# Mutations in a minibinder against a Listeriaceae DUF1798 protein

A methionine offers its flexible, nonpolar side chain amid the largely polar helical surface of a DUF1798 family protein from Listeriaceae. This surface is the target of a 65-residue, three-helix minibinder. All structures and binding effects described here come from computation, not experiment.

Target sequence: MVQKIFQYVEQNIENIVRYWVSTYYTETDEYAQRKEYDGFLVSQTQEITQLFQMVSKQIQQNYVSTSIFQNVGEDRKDIGTPLLETVQYFHLVFTATLEYLFQQLQQNKFSCSNTALYQYMLIIRKLEIQAEQDLILGYMK

Starting binder: MTLEEALRQLRRAFPELLEKYGVEPTPVAQRAKGRAERALLEEGPEFLDYFYNVLANFIRAFKSR

Backbone model:
Amino acid sequence: MVQKIFQYVEQNIENIVRYWVSTYYTETDEYAQRKEYDGFLVSQTQEITQLFQMVSKQIQQNYVSTSIFQNVGEDRKDIGTPLLETVQYFHLVFTATLEYLFQQLQQNKFSCSNTALYQYMLIIRKLEIQAEQDLILGYMK
Amino acid sequence: MTLEEALRQLRRAFPELLEKYGVEPTPVAQRAKGRAERALLEEGPEFLDYFYNVLANFIRAFKSR
Repeated sequence: MVQKIFQYVEQNIENIVRYWVSTYYTETDEYAQRKEYDGFLVSQTQEITQLFQMVSKQIQQNYVSTSIFQNVGEDRKDIGTPLLETVQYFHLVFTATLEYLFQQLQQNKFSCSNTALYQYMLIIRKLEIQAEQDLILGYMK
Repeated sequence: MTLEEALRQLRRAFPELLEKYGVEPTPVAQRAKGRAERALLEEGPEFLDYFYNVLANFIRAFKSR
């Protein structure tokens, strides 16, 4: 049931990240400042794709590592990215995932029951809350 | 691949990444290395590629500061 949705998202993580980049990331100050660096966008996209692949597998096993998002926060602090931008950027990845999923449902490229969809949305919401807490804890170390 | 082998590959990659991007082994860079090593230990050797890419992208971003 909800497992079908997790599998679909996992199979489409690269497309989801591409959607997020084109819709949200190109509007950020970070992108504006770094778009001229050769290979920046490709490497950033690859990193986020790999992160979501790891987290997707953990969620399907009913577990999420607390250190992954703490490490993201620590990295962003060390690079000098402001906390507000870090948190905003993070939430928009989850937003993009749901927007992509709804577009696929609307286009009949994927189908699931309403019950499964509501369950997925609740799981993702809880993950987003926990991951934000971990990210802030890592950032503030 | 074993966890020991994965750690060895990650440790070997760090000086290569510093050289590739012309970055000094500052305390901040060493902290990022340690963070990646600890995360690999915790998550397992199948995630070596992710942690390598995290470290590489960190060093690249640090260079561009």

Each mutant is made from, and compared with, the best design so far, called the incumbent. Residues belong to the binder unless assigned to the target.

## p.Glu43Leu and p.Asn57Tyr

The pair p.Glu43Leu and p.Asn57Tyr is predicted to be strongly deleterious. In helix 2, leucine keeps the contact with target Ile68 but cannot hydrogen-bond to target Gln58 and Ser65. In helix 3, tyrosine trades hydrogen bonds to target Ser43 and Glu47 for packing against target Phe40 and Ile79. The lost polar contacts probably outweigh that packing.

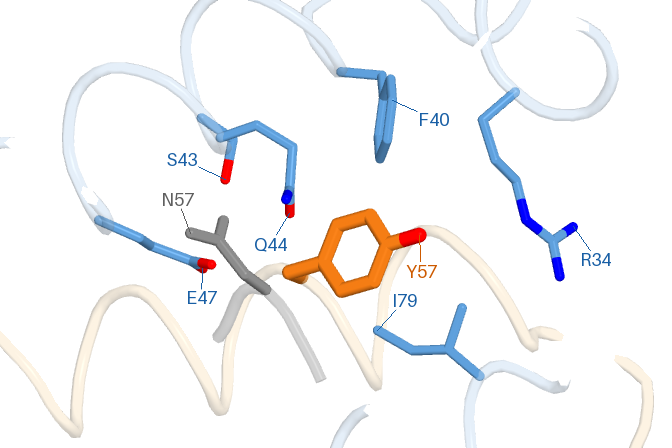
p.Asn57Tyr near target Phe40, Ser43, Glu47 and Ile79, with the old side chain gray, the new one orange and target residues blue. In every panel, a dashed line is a polar contact in that particular model; a bond that most other predictions lack is treated as absent in the text.

## p.Tyr50His and p.Asn57Ser

With p.Tyr50His and p.Asn57Ser, the mutant is far less likely to bind, by the model. It has no reliable placement on the target. Both helix 3 side chains shrink, possibly sacrificing Tyr50's packing on target Glu47, Gln50, Leu51 and Met54, along with Asn57's hydrogen bonds.

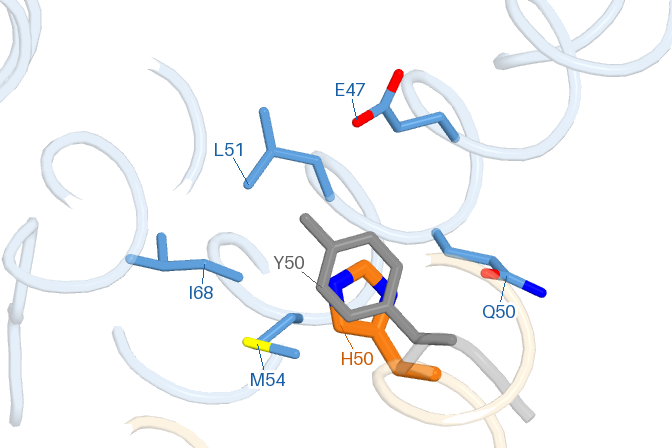
p.Tyr50His beside target Glu47, Gln50, Leu51 and Met54.

## p.Ala39Met, p.Asp49Asn and p.Phe58Tyr

Combining p.Ala39Met, p.Asp49Asn and p.Phe58Tyr is predicted to be severely deleterious. The docking becomes uncertain. Ala39 in helix 2 and Asp49 in helix 3 only graze the target, whereas Phe58 in helix 3 rests against target Asp75, Asp78 and Ile79, where an added hydroxyl may not fit.

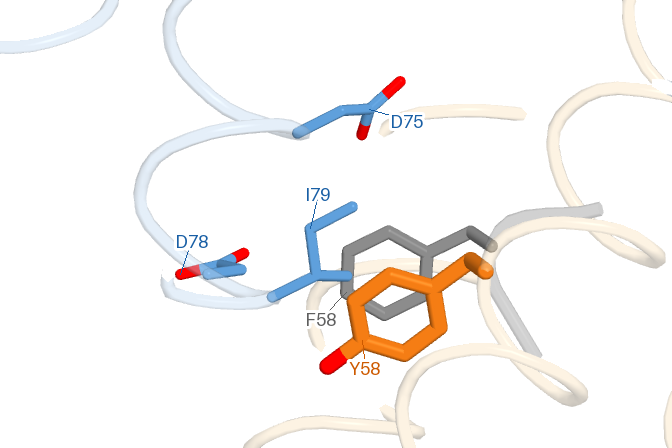
p.Phe58Tyr beside target Asp75, Asp78 and Ile79.

## p.Glu43Gln, p.Phe47Gln and p.Asp49Ser

Together, p.Glu43Gln, p.Phe47Gln and p.Asp49Ser are predicted to be beneficial, and this mutant becomes the incumbent. Gln43 retains the hydrogen bonds to target Gln58 and Ser65 while shifting its packing from target Ile68 to Met54. Gln47, in the loop before helix 3, lies against that methionine as phenylalanine did. Ser49 gains a hydrogen bond to target Gln50. Shedding negative charge near an acidic surface may also help, but no single mutation can be credited.

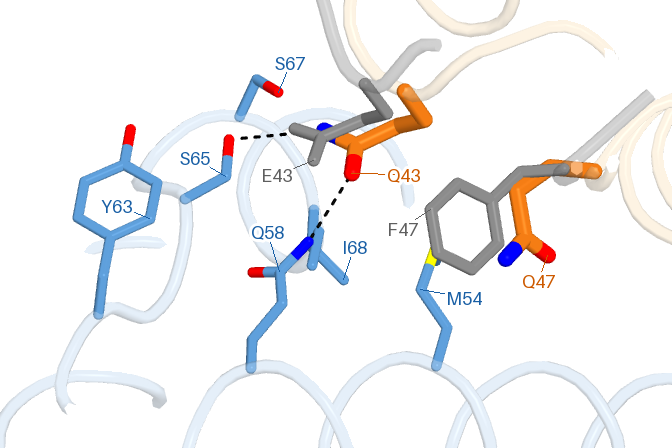
p.Glu43Gln and p.Phe47Gln near target Met54, Gln58, Ser65 and Ile68.

## p.Val28Gly, p.Arg35Phe and p.Phe62Met

A mutant carrying p.Val28Gly, p.Arg35Phe and p.Phe62Met is much less likely to bind, by the model. No dependable complex emerges. In the incumbent's helix 2, Arg35 forms salt bridges with target Glu74, Asp75 and Asp78, which phenylalanine cannot replace. Glycine also removes the side chain that leans on target Asp78, a residue that Phe62 in helix 3 only brushes.

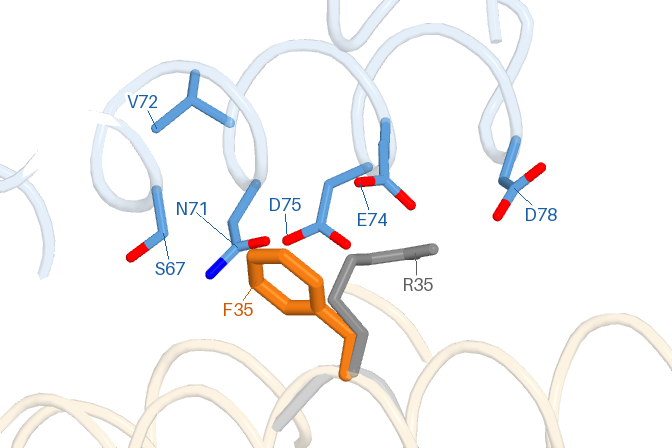
p.Arg35Phe, laid onto the earlier design's pose, near target Glu74, Asp75 and Asp78.

## p.Arg35Ile and p.Asn53Asp

The prediction for p.Arg35Ile with p.Asn53Asp is strongly deleterious. The binder's position is unresolved. Isoleucine offers the target's acidic cluster no countercharge, and aspartate adds negative charge in helix 3, where Asn53 hydrogen-bonds to target Gln50. Either could contribute.

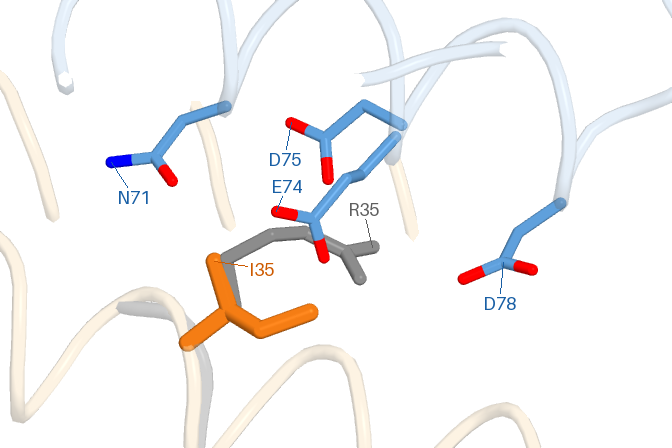
p.Arg35Ile, laid onto the earlier design's pose, near target Glu74, Asp75 and Asp78.

## p.Arg35Lys, p.Ser49Ala and p.Phe58His

Introducing p.Arg35Lys, p.Ser49Ala and p.Phe58His makes binding far less likely, by the model. No convincing pose remains. Lysine keeps the charge but lacks arginine's broad guanidinium group for bridging carboxylates. Alanine cannot hydrogen-bond to target Gln50, and histidine offers target Ile79 a smaller, more polar ring.

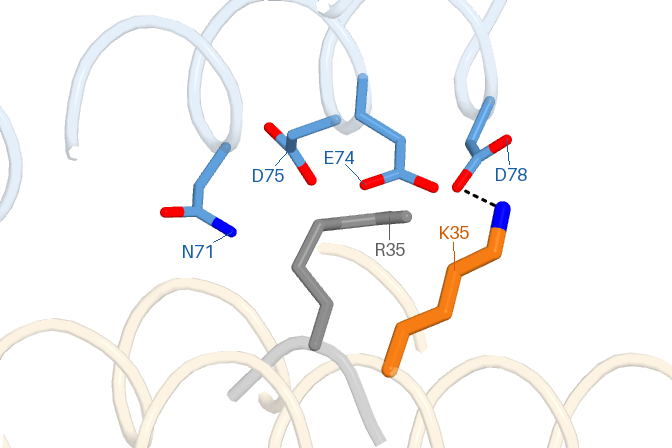
p.Arg35Lys beside target Asn71, Glu74, Asp75 and Asp78.

## p.Arg35Lys, p.Glu42Ser and p.Ser49Leu

The set p.Arg35Lys, p.Glu42Ser and p.Ser49Leu is predicted to be highly deleterious. Placement is again doubtful. Serine may be too short to keep the hydrogen bonds from Glu42, in helix 2, to target Ser65 and Ser67. Both Lys35 mutants also lose the Ser49 hydroxyl, so lysine's own effect is unknown.

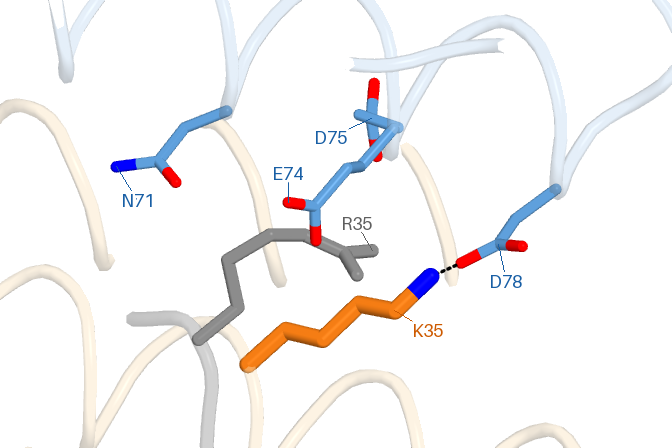
p.Arg35Lys near target Glu74, Asp75 and Asp78.

## p.Tyr50Asn

Alone, p.Tyr50Asn is predicted to be deleterious. Asparagine still touches target Gln50 but gives up packing on target Glu47, Leu51 and Met54. Neighboring contacts rearrange: Phe51 reaches target Met54, and Ser49 loses its hydrogen bond. This partly nonpolar patch apparently suits a broad aromatic ring.

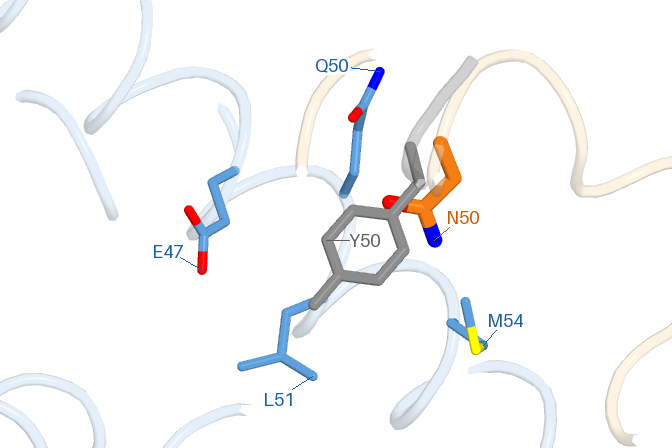
p.Tyr50Asn beside target Glu47, Gln50, Leu51 and Met54.

## p.Tyr21Ile and p.Asn57His

By the model, p.Tyr21Ile with p.Asn57His leaves the design much less likely to bind. The complex is poorly defined. Histidine may not reproduce Asn57's hydrogen bonds to target Ser43 and Glu47. Tyr21, in helix 1, has no consistent target contact, though replacing it could disturb the binder's fold.

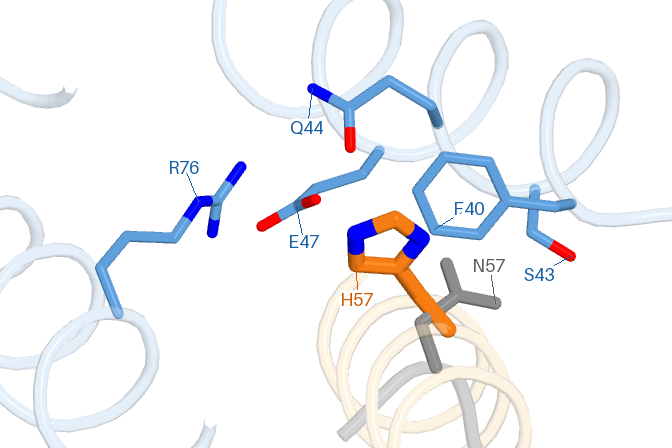
p.Asn57His near target Ser43, Gln44 and Glu47.

## p.Gln43Leu, p.Gln47Glu and p.Ala61Gly

Jointly, p.Gln43Leu, p.Gln47Glu and p.Ala61Gly are predicted to be deleterious. Glu47 gains a salt bridge to target Lys57, but Leu43 forfeits the hydrogen bonds to target Gln58 and Ser65. Glycine at 61 loosens the contact with target Ile79 and may destabilize helix 3.

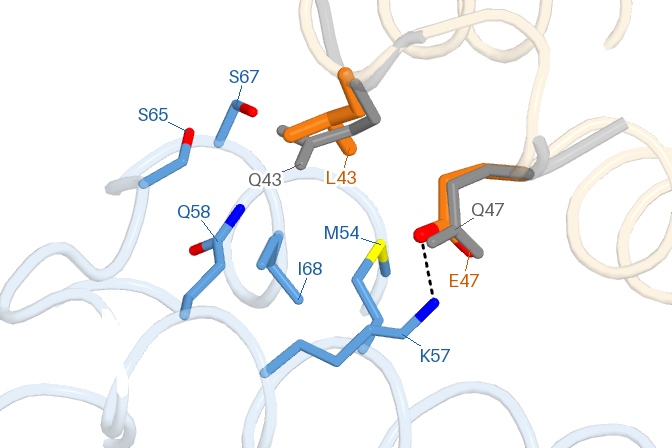
p.Gln43Leu and p.Gln47Glu near target Met54, Lys57, Gln58 and Ser65.

## p.Gln47Glu

With only p.Gln47Glu, the mutant is more likely to bind, by the model, and takes over as incumbent. Glutamate keeps the packing on target Met54 and adds the salt bridge to target Lys57, the probable source of the gain. The previous mutant's deficit therefore seems to lie with Leu43, Gly61 or both.

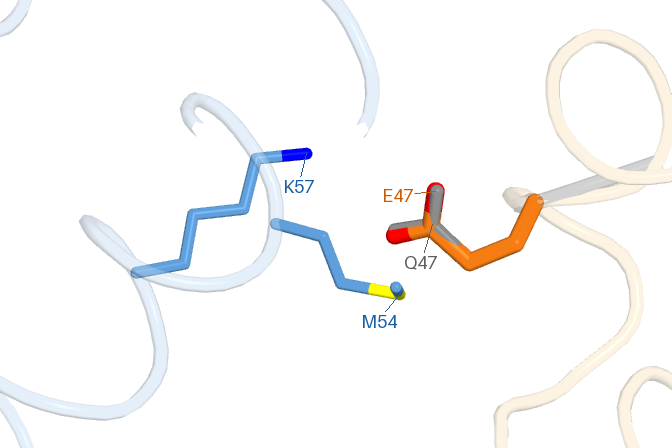
p.Gln47Glu beside target Met54 and Lys57.

## p.Glu42His, p.Glu47Ile and p.Tyr50Leu

A strongly deleterious effect is predicted for p.Glu42His, p.Glu47Ile and p.Tyr50Leu together. The model cannot place this mutant with confidence. Isoleucine cannot pair with target Lys57, histidine may miss target Ser67, and leucine lacks the ring that covers target Leu51 and Met54.

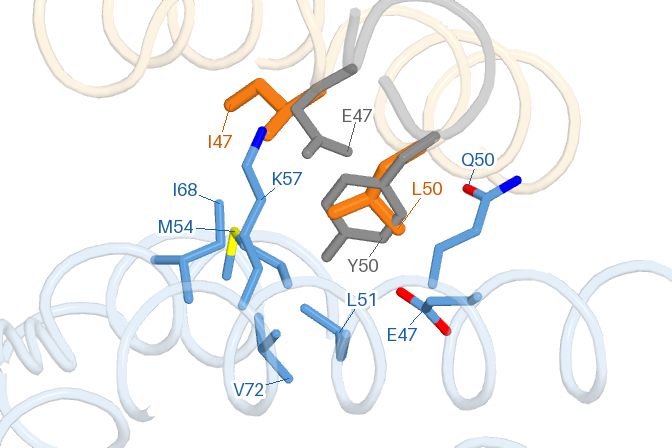
p.Tyr50Leu and p.Glu47Ile near target Leu51, Met54 and Lys57.

## p.Lys63Ala

The mutation p.Lys63Ala is predicted to be neutral, and the incumbent stays. Neither side chain makes lasting contact with the target from this position late in helix 3. The distant salt bridge from Glu47 to target Lys57 disappears, for no evident reason.

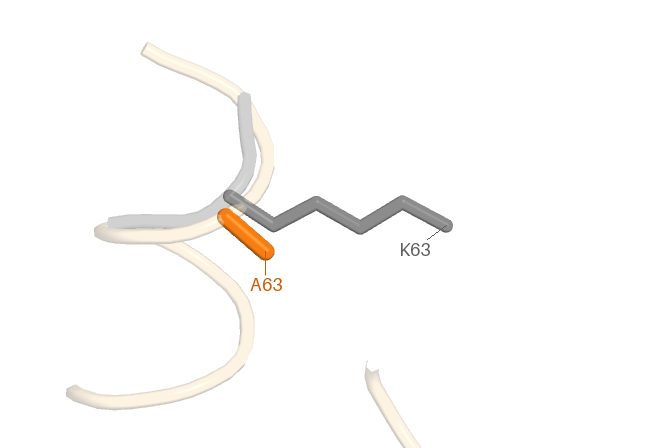
p.Lys63Ala, with no target residue close enough to be drawn.

## p.Arg31Met and p.Ser49Gln

Pairing p.Arg31Met with p.Ser49Gln makes the design far less likely to bind, by the model. Its docking is unreliable. Methionine removes the charge through which Arg31, in helix 2, pairs with target Asp78, while glutamine may be too long to preserve Ser49's hydrogen bond to target Gln50.

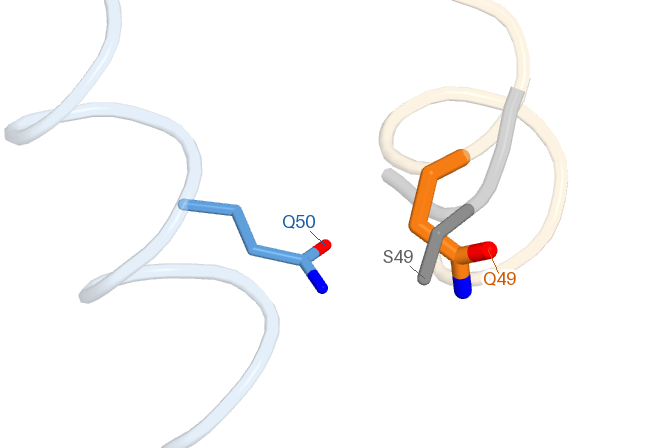
p.Ser49Gln beside target Gln50.

## p.Arg60Ile and p.Lys63Ala

The combination of p.Arg60Ile and p.Lys63Ala is predicted to be beneficial, and both mutations enter the incumbent. Position 60, in helix 3, exchanges a hydrogen bond to target Ser43 for packing on target Tyr37, Gly39 and Phe40, an aromatic patch well suited to isoleucine. Ala63 now meets target Tyr37 too. Since p.Lys63Ala alone is neutral, Ile60 probably drives the gain, although the two may cooperate.

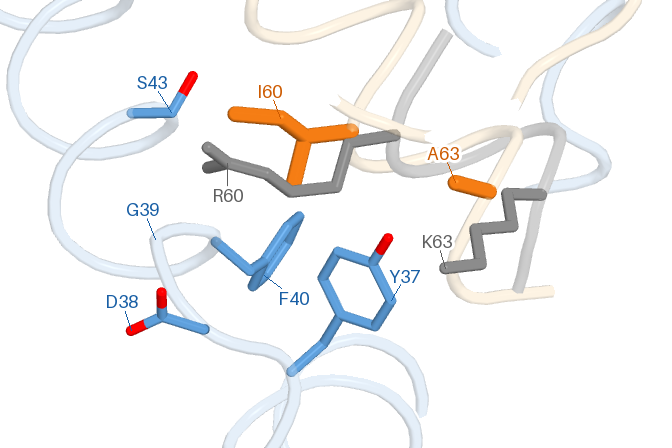
p.Arg60Ile and p.Lys63Ala near target Tyr37, Gly39, Phe40 and Ser43.

## p.Ala61Phe

For p.Ala61Phe, the predicted effect is neutral, so alanine is retained. Phenylalanine keeps the contact with target Ile79, reaches target Glu30, Arg34, Phe40 and Gln44, and makes a backbone hydrogen bond with that arginine. However, Arg65 now lies near target Arg34, and their repulsion may offset the added contacts.

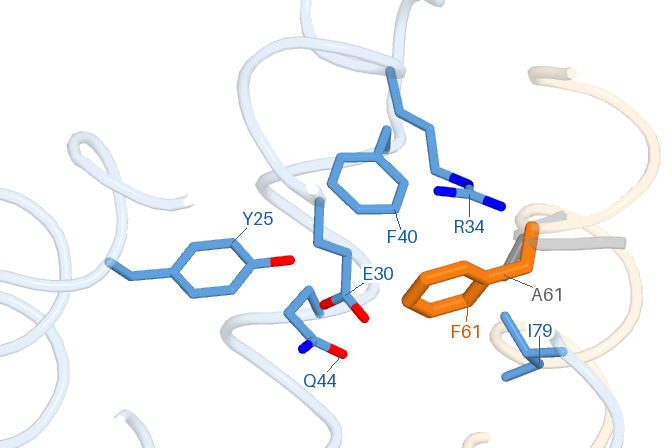
p.Ala61Phe among target Glu30, Arg34, Phe40, Gln44 and Ile79.

## p.Glu47Gly, p.Tyr50Val and p.Ser64Ala

The mutant with p.Glu47Gly, p.Tyr50Val and p.Ser64Ala is predicted to be far less likely to bind. Glycine loses the salt bridge to target Lys57 and most contact with target Met54. Valine no longer reaches target Leu51, and new packing by Phe51 and Val54 apparently fails to compensate. Ala64, near the end of helix 3, preserves serine's contacts with target Arg34 and Tyr37.

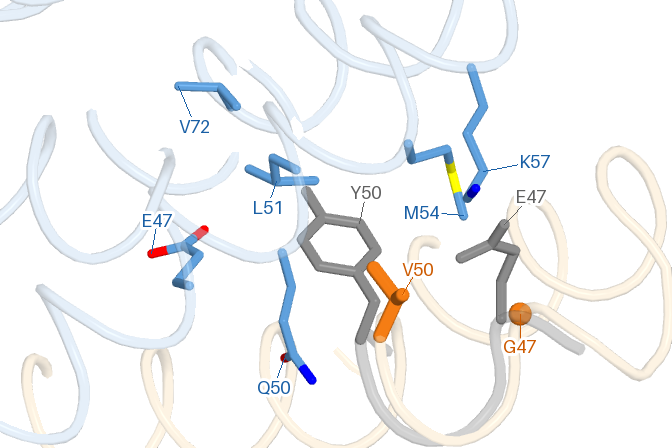
p.Tyr50Val and p.Glu47Gly near target Leu51, Met54 and Lys57.

## What the target wants from a binder

The best design carries p.Glu43Gln, p.Phe47Glu, p.Asp49Ser, p.Arg60Ile and p.Lys63Ala. By the model, it is far more likely to bind than the starting design, and its interface is confidently predicted.

Final binder: MTLEEALRQLRRAFPELLEKYGVEPTPVAQRAKGRAERALLEQGPEELSYFYNVLANFIIAFASR

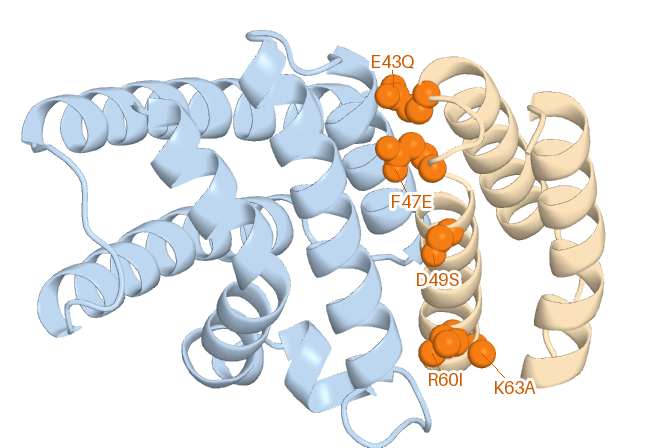
The final complex, with the target pale blue, the binder pale orange and side chains that differ from the start as orange spheres.

The predictions favor arginines at 31 and 35 facing the target's acidic cluster, with Phe58 packed alongside. Around target Met54, they favor an aromatic ring at 50 and a glutamate at 47 that reaches target Lys57. Hydrogen-bonding side chains at 42, 43, 49, 53 and 57 suit the polar surroundings. Target Tyr37 and Phe40 appear to prefer a nonpolar partner at 60, accompanied by alanine at 63, while alanine suffices at 61.

The predictions discourage shrinking Tyr50, replacing Arg31, Arg35, Asn57 or Phe58, and putting leucine at 43. Only the first warning rests on an isolated mutation; the others are inferred from combinations.